Mutating a minibinder against a DUF4314 protein

The target is a DUF4314 domain-containing protein from Bacillota.

Target sequence: MKLPSKEKLEYLRSFYARGRIVVLGEMKDAQAPPPGTYGEIQGVDDAGNILVRWDNGSCLSLILDVDTFFIVKHRPEDIGK

Starting minibinder sequence: MIRTYKRRDEDGNLYILNIFDEDPDNPWYHLIYIDKDGNSVALSKPVGRKLSDAEADEILRKAGEIARKIIKEYVEAQ

Predicted complex (target, then binder):
């Protein structure tokens, strides 16, 4: 896998900004959180992987072209804040 | 080097297609779908060659179909 260009990293870091909320669809890892787990984006590493702090305590990164996940506006309990 | 296409459908959903042609050996696109409630789905896909404007329009036209299927399967079904 090629390392992303500076332009691609700048784009990814702008879109997948720290603090955005994600929900996991599927991840190919024995330690993966269950589908539907919420997490918070911490940033994007130099390989273009998305650093996430999952609500179940996991810190596994999302691989953009491999893992399935979704950006959401809020966690369910954050509605009304 | 980033080409951006945007459209909004009649239901208020927003589709954004970003095409990255900076590496001619590894062009790819990032498709963003934002529904009327603010939920988004992002899809990244490598392509075998640079995309023409017509090919980009086709991807954008199909994007709603793909994004709604993903949302239904993983977001609404839980």
């Amino acid at each position: 896998m090629k390392l992303p260009s500076k332009e691609k990293l700048e784009y990814l870091r702008s879109f997948y900004a720290r603090g955005r909320i994600v929900v996991l669809g599927e991840m190919k890892d024995a330690q993966a959180p269950p589908p539907g787990t919420y997490g918070e984006i911490q940033g994007v590493d130099d390989a273009g992987n998305i650093l996430v702090r999952w609500d179940n305590g996991s810190c596994l990164s999302l691989i953009l072209d491999v893992d399935t996940f979704f950006i959401v506006k809020h966690r369910p309990e954050d509605i009304g804040k | 080097m980033i080409r951006t296409y945007k459209r909004r459908d009649e239901d208020g959903n927003l589709y954004i297609l970003n095409i990255f042609d900076e590496d001619p050996d590894n062009p790819w696109y990032h498709l963003i779908y934002i529904d009327k409630d603010g939920n988004s789905v992002a899809l990244s896909k490598p392509v075998g060659r640079k995309l023409s404007d017509a090919e980009a329009d086709e991807i954008l036209r199909k994007a709603g179909e793909i994004a709604r299927k993903i949302i239904k399967e993983y977001v609404e079904a839980q």

Nothing here is measured in a lab: the structures are predicted, and each effect is judged from how a model rates the interface.

The first variant, N26->E + Y74->F, is predicted to strengthen binding. Binder N26, in a loop, has no steady partner, whereas glutamate hydrogen bonds to the backbone and side chain of target S5 and lies against target K8. On the binder helix, position 74 sheds its hydroxyl and stays on target F70, trading target G25 and T68 for V23 and G36. Either the new polar anchor or the more hydrophobic ring could account for the gain. This variant becomes the incumbent, the design on which further mutations are made.

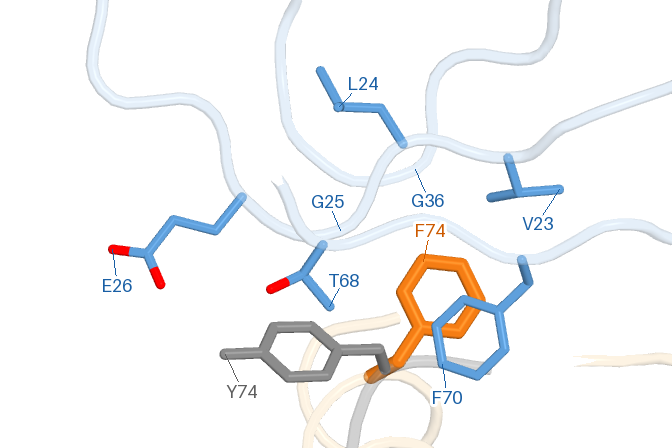
Y74->F, with the old side chain in gray, the new one in orange, and target residues including V23, G36 and F70 in blue. In every panel, a dashed line is a polar contact in that particular model; a bond that most other predictions lack is treated as absent in the text.

With H30->S + I32->E, predicted affinity falls. Binder H30 hydrogen bonds to target Y11 and Y16 and nestles against both rings and target F15. Serine keeps only the Y11 bond and the F15 contact, while binder E32 gives up F15 for a salt bridge to target R20. The binder shifts and forms other salt bridges, but these apparently cannot replace a close fit to the aromatic cluster.

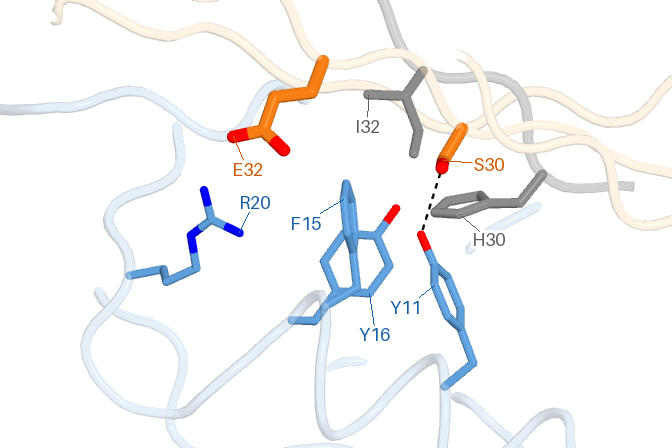
H30->S + I32->E beside target Y11, F15, Y16 and R20.

I71->L raises predicted affinity sharply and joins the incumbent. Both isomers rest on target F70 from the binder helix, and binder N39 loses its contact with target V72, so the contacts do not explain the gain. Leucine generally suits a helix better than beta-branched isoleucine, which may contribute.

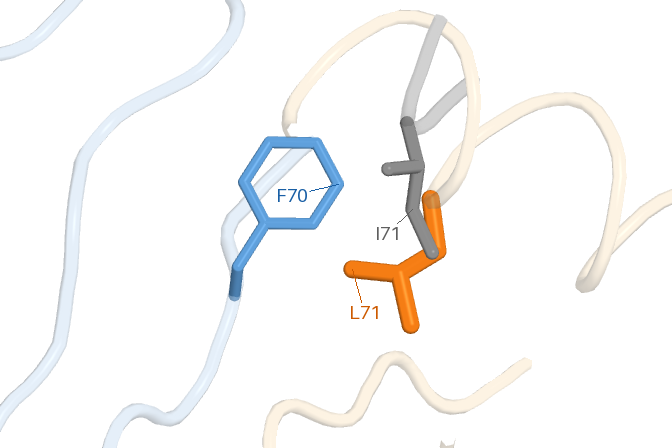
I71->L next to target F70.

I32->V leaves predicted affinity about where it was. Valine is one carbon smaller but still reaches target F15, suggesting that either hydrophobic side chain serves at this strand position. The incumbent keeps I32.

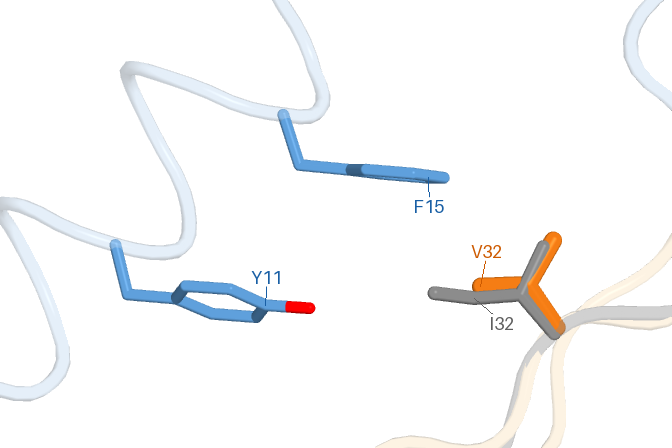
I32->V with target Y11 and F15.

For A42->P, the predicted effect is negative. Binder A42 only grazes target Y16, while proline presses against target Y16, F69 and I71. However, this binder strand pairs with the backbone of target I71, and proline, with its constrained ring and missing amide hydrogen, fits strands poorly. That cost may outweigh the added packing here.

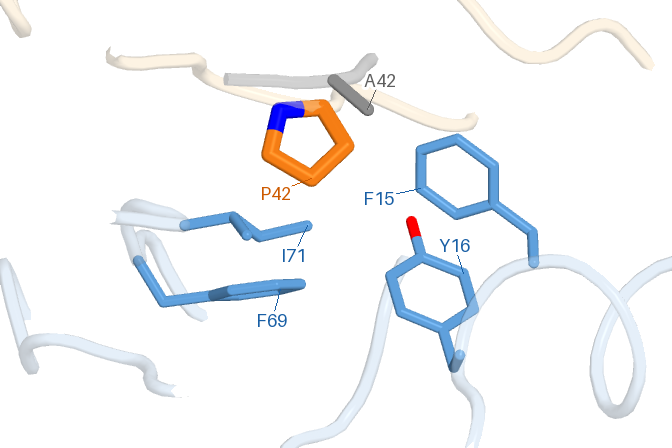
A42->P among target F15, Y16, F69 and I71.

A42->P + A56->L scores far below the incumbent. Proline again meets target Y16 and F69, though not I71, and binder helix position 56 makes no steady target contact with either side chain. The drop exceeds that for proline alone, which points to an indirect cost of the leucine in this design.

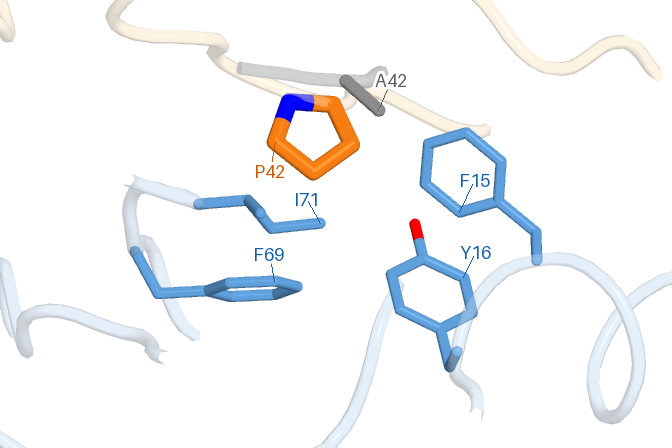
A42->P, with target F15, Y16, F69 and I71 drawn.

N18->F + F20->E + F74->M is predicted to weaken binding greatly. In the incumbent, binder N18 hydrogen bonds to target Y11, binder F20 leans on the same ring, and binder F74 covers target V23 and F70. The variant cannot be placed reliably on the target, so its contacts are unknown. Disturbing both patches at once may be the cause, but no single mutation can be blamed.

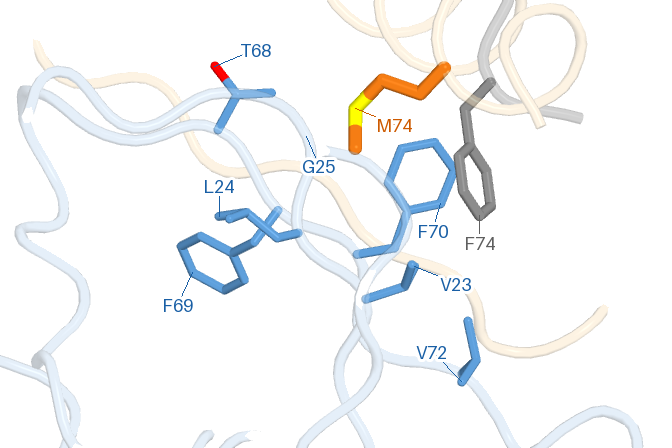
F74->M near target V23, F70 and V72.

Predicted affinity falls steeply with S40->F + F74->I. Binder position 40 keeps its backbone bond to target I71, and its new ring touches target F15, R20 and I71. Isoleucine at 74 still meets target V23 and F70, but binder I70 loses hold of F70. The bulky ring may crowd the paired strands, or isoleucine may be a poor substitute for a flat aromatic face.

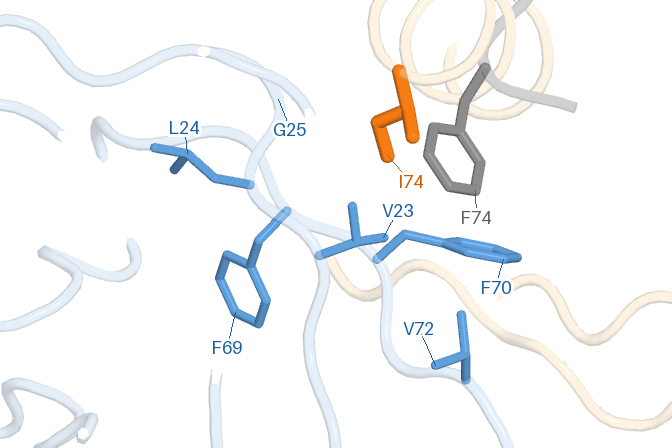
F74->I beside target V23, F70 and V72.

W28->E + H30->Y + I70->M has a strongly negative predicted effect. Binder W28 lies across target K8 and Y11; glutamate instead forms a salt bridge with K8 but sits near the like charge of target D65. Binder Y30 abandons the aromatic cluster for target K8 and L64, binder M70 only skims the target, and binder E26 loses target S5. One salt bridge seems poor compensation for so much lost packing and hydrogen bonding.

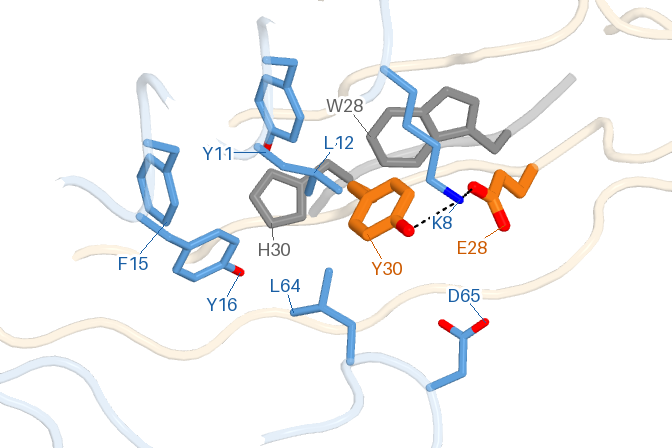
W28->E + H30->Y with target K8, Y11, F15, Y16, L64 and D65.

P27->V + A63->N + I70->L scores above the incumbent and replaces it. Binder positions 27 and 63 have no steady target contact before or after, and L70 touches target F70 more lightly than isoleucine does. The gains appear elsewhere: binder W28 reaches target L12, binder F74 reaches target V72, and binder Q78 hydrogen bonds to target Y38. Together, the mutations may let existing interface residues settle more closely.

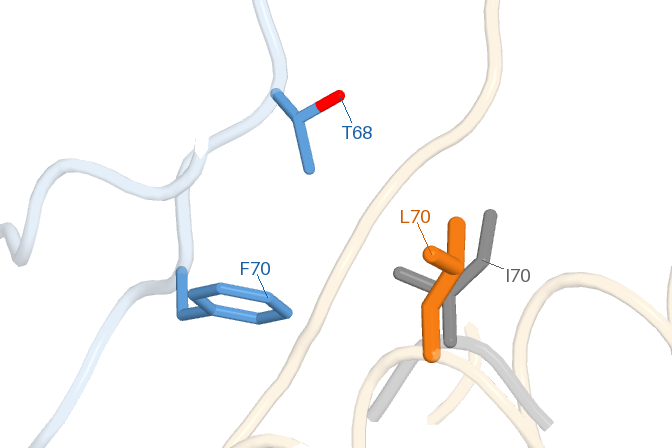
I70->L near target T68 and F70.

With I32->V + A42->P + A56->L, predicted affinity is essentially unchanged, and the incumbent stays. Valine holds target F15, proline adds packing on target Y16, F69 and I71, and leucine finds no steady partner. Binder E26 loses target S5 as contacts form with target E7, K8 and Y11. The earlier penalty for A42->P + A56->L thus seems to depend on context, although the contacts do not reveal whether valine or the newer incumbent offsets it.

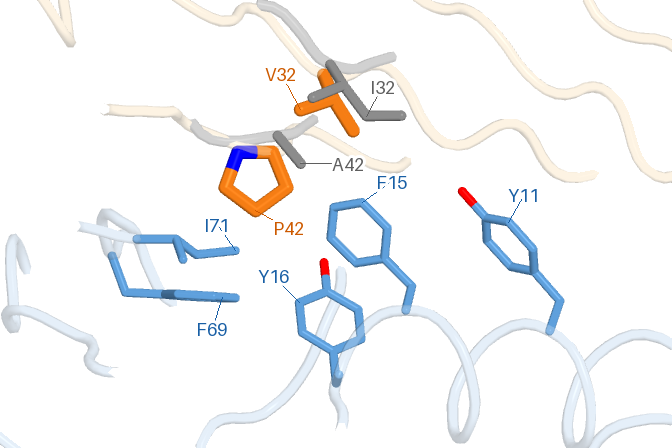
I32->V + A42->P among target Y11, F15, Y16, F69 and I71.

E26->H + W28->Y + D37->S is predicted to weaken binding. Histidine turns to target K2, giving up the glutamate's bonds to target S5. Tyrosine reaches only target K8, where the larger tryptophan also spans Y11 and L12. Binder position 37 just brushes target K73 either way, so the losses at 26 and 28 are the likelier causes.

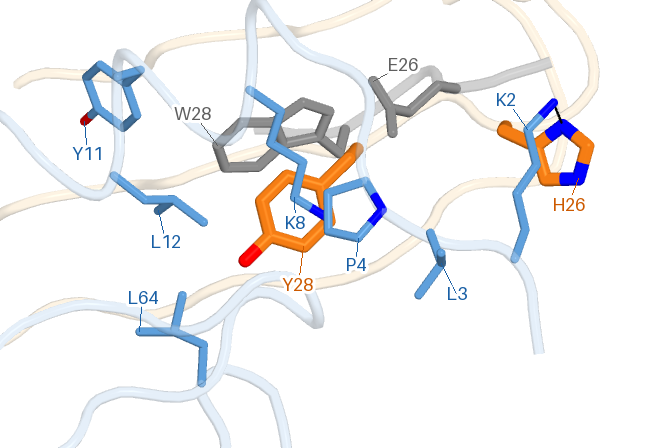
E26->H + W28->Y beside target K2, K8, Y11 and L12.

M1->L + F20->L scores level with the incumbent and is not kept. Binder L1 gains a backbone hydrogen bond to target E7, and binder L20 touches target E7 and K8 as well as Y11. Meanwhile binder E26 releases target S5, so gains and losses may cancel.

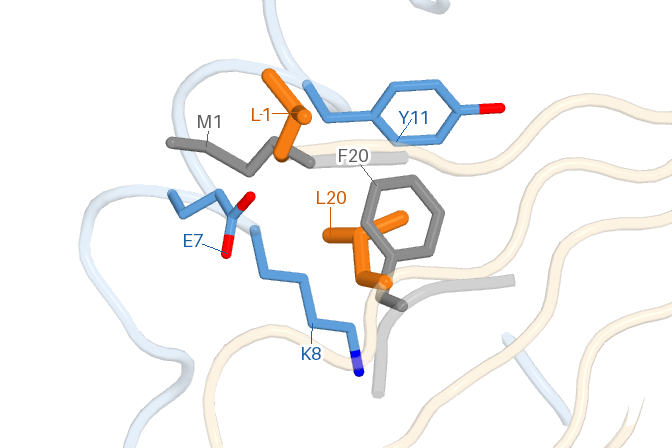
M1->L + F20->L with target E7, K8 and Y11.

The predicted effect of E22->D is neutral. Binder E22 has no steady target contact, while aspartate lies near the negative charge of target E7. Any repulsion seems mild, perhaps because a loop can adjust. The incumbent retains glutamate.

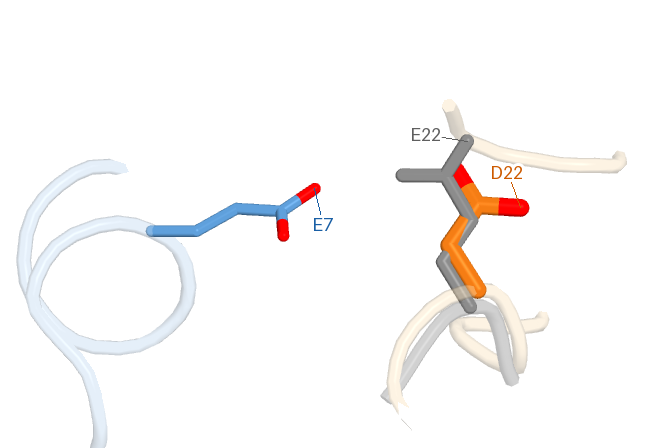
E22->D near target E7.

L70->D lowers predicted affinity. Both side chains make only glancing contact with target F70, so contacts alone offer no explanation. A carboxylate is probably unwelcome beside this hydrophobic patch, and aspartate also tends to destabilize helices.

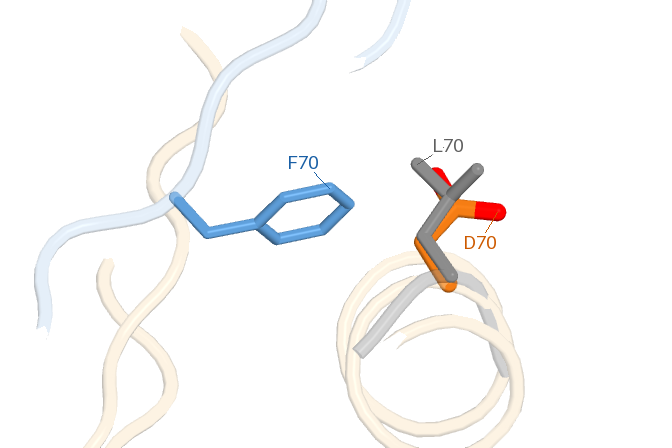
L70->D next to target F70.

F74->Y + Q78->L scores below the incumbent. Tyrosine preserves the packing on target V23, F70 and V72 and hydrogen bonds to target Y38, but leucine cannot make the glutamine's bond to that residue. Binder S44 also loses target L64. The result agrees with the first variant in favoring phenylalanine at 74, though neither isolates that position.

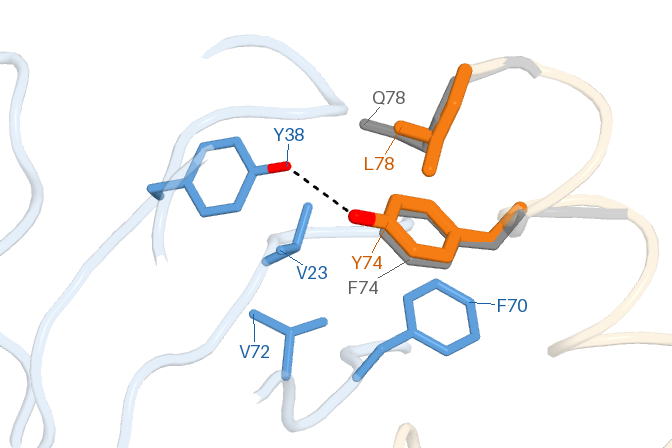
F74->Y + Q78->L with target V23, Y38, F70 and V72.

I66->K makes no appreciable difference to predicted affinity and is not adopted. Neither side chain at this binder helix position steadily touches the target, which probably explains why a new charge is tolerated.

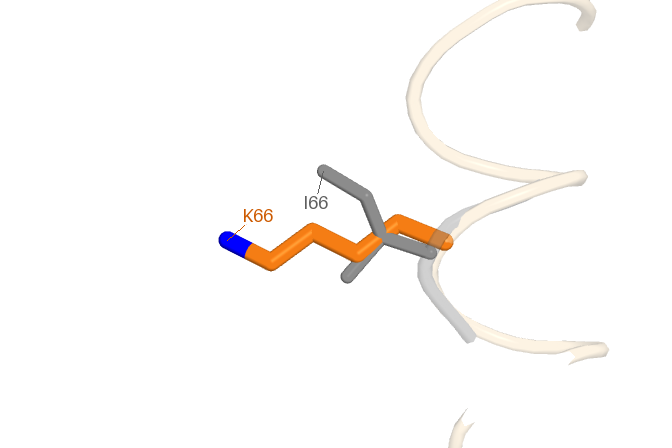
I66->K, with no target residue close enough to draw.

The best design overall carries N26->E + P27->V + A63->N + I70->L + I71->L + Y74->F. It scores far above the starting minibinder, and its interface is predicted with confidence.

Final sequence: MIRTYKRRDEDGNLYILNIFDEDPDEVWYHLIYIDKDGNSVALSKPVGRKLSDAEADEILRKNGEIARKLLKEFVEAQ

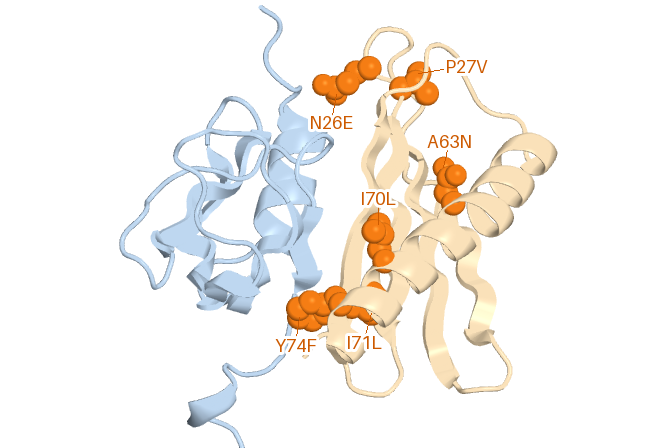
The final complex, with the target in pale blue, the binder in pale orange, and side chains that differ from the start as orange spheres.

The predictions favor a binder that covers two hydrophobic patches and pairs its backbone, at S40, with target I71. At the patch formed by target Y11, L12, F15 and Y16, they favor a broad tryptophan at binder 28, a histidine at 30 that bonds to both tyrosines, and isoleucine or valine at 32, supported by polar N18 and a hydrophobic residue at 20. At the patch formed by target V23, F70 and V72, they favor binder L71, the clearest single gain, and F74, alongside V41 and a nonpolar residue at 70. Hydrogen bonds from binder E26 to target S5 and from binder Q78 to target Y38 complete the edges.

The predictions argue against aspartate at binder 70, and proline at 42 never brings a gain. Variants that put acidic residues at binder 20, 28 or 32, replace H30, or combine a bulky residue at 40 with isoleucine at 74 also fare worse, though each carries several mutations. Extra contacts alone do not reliably raise predicted affinity; the favored variants keep both patches covered while refining the fit around them.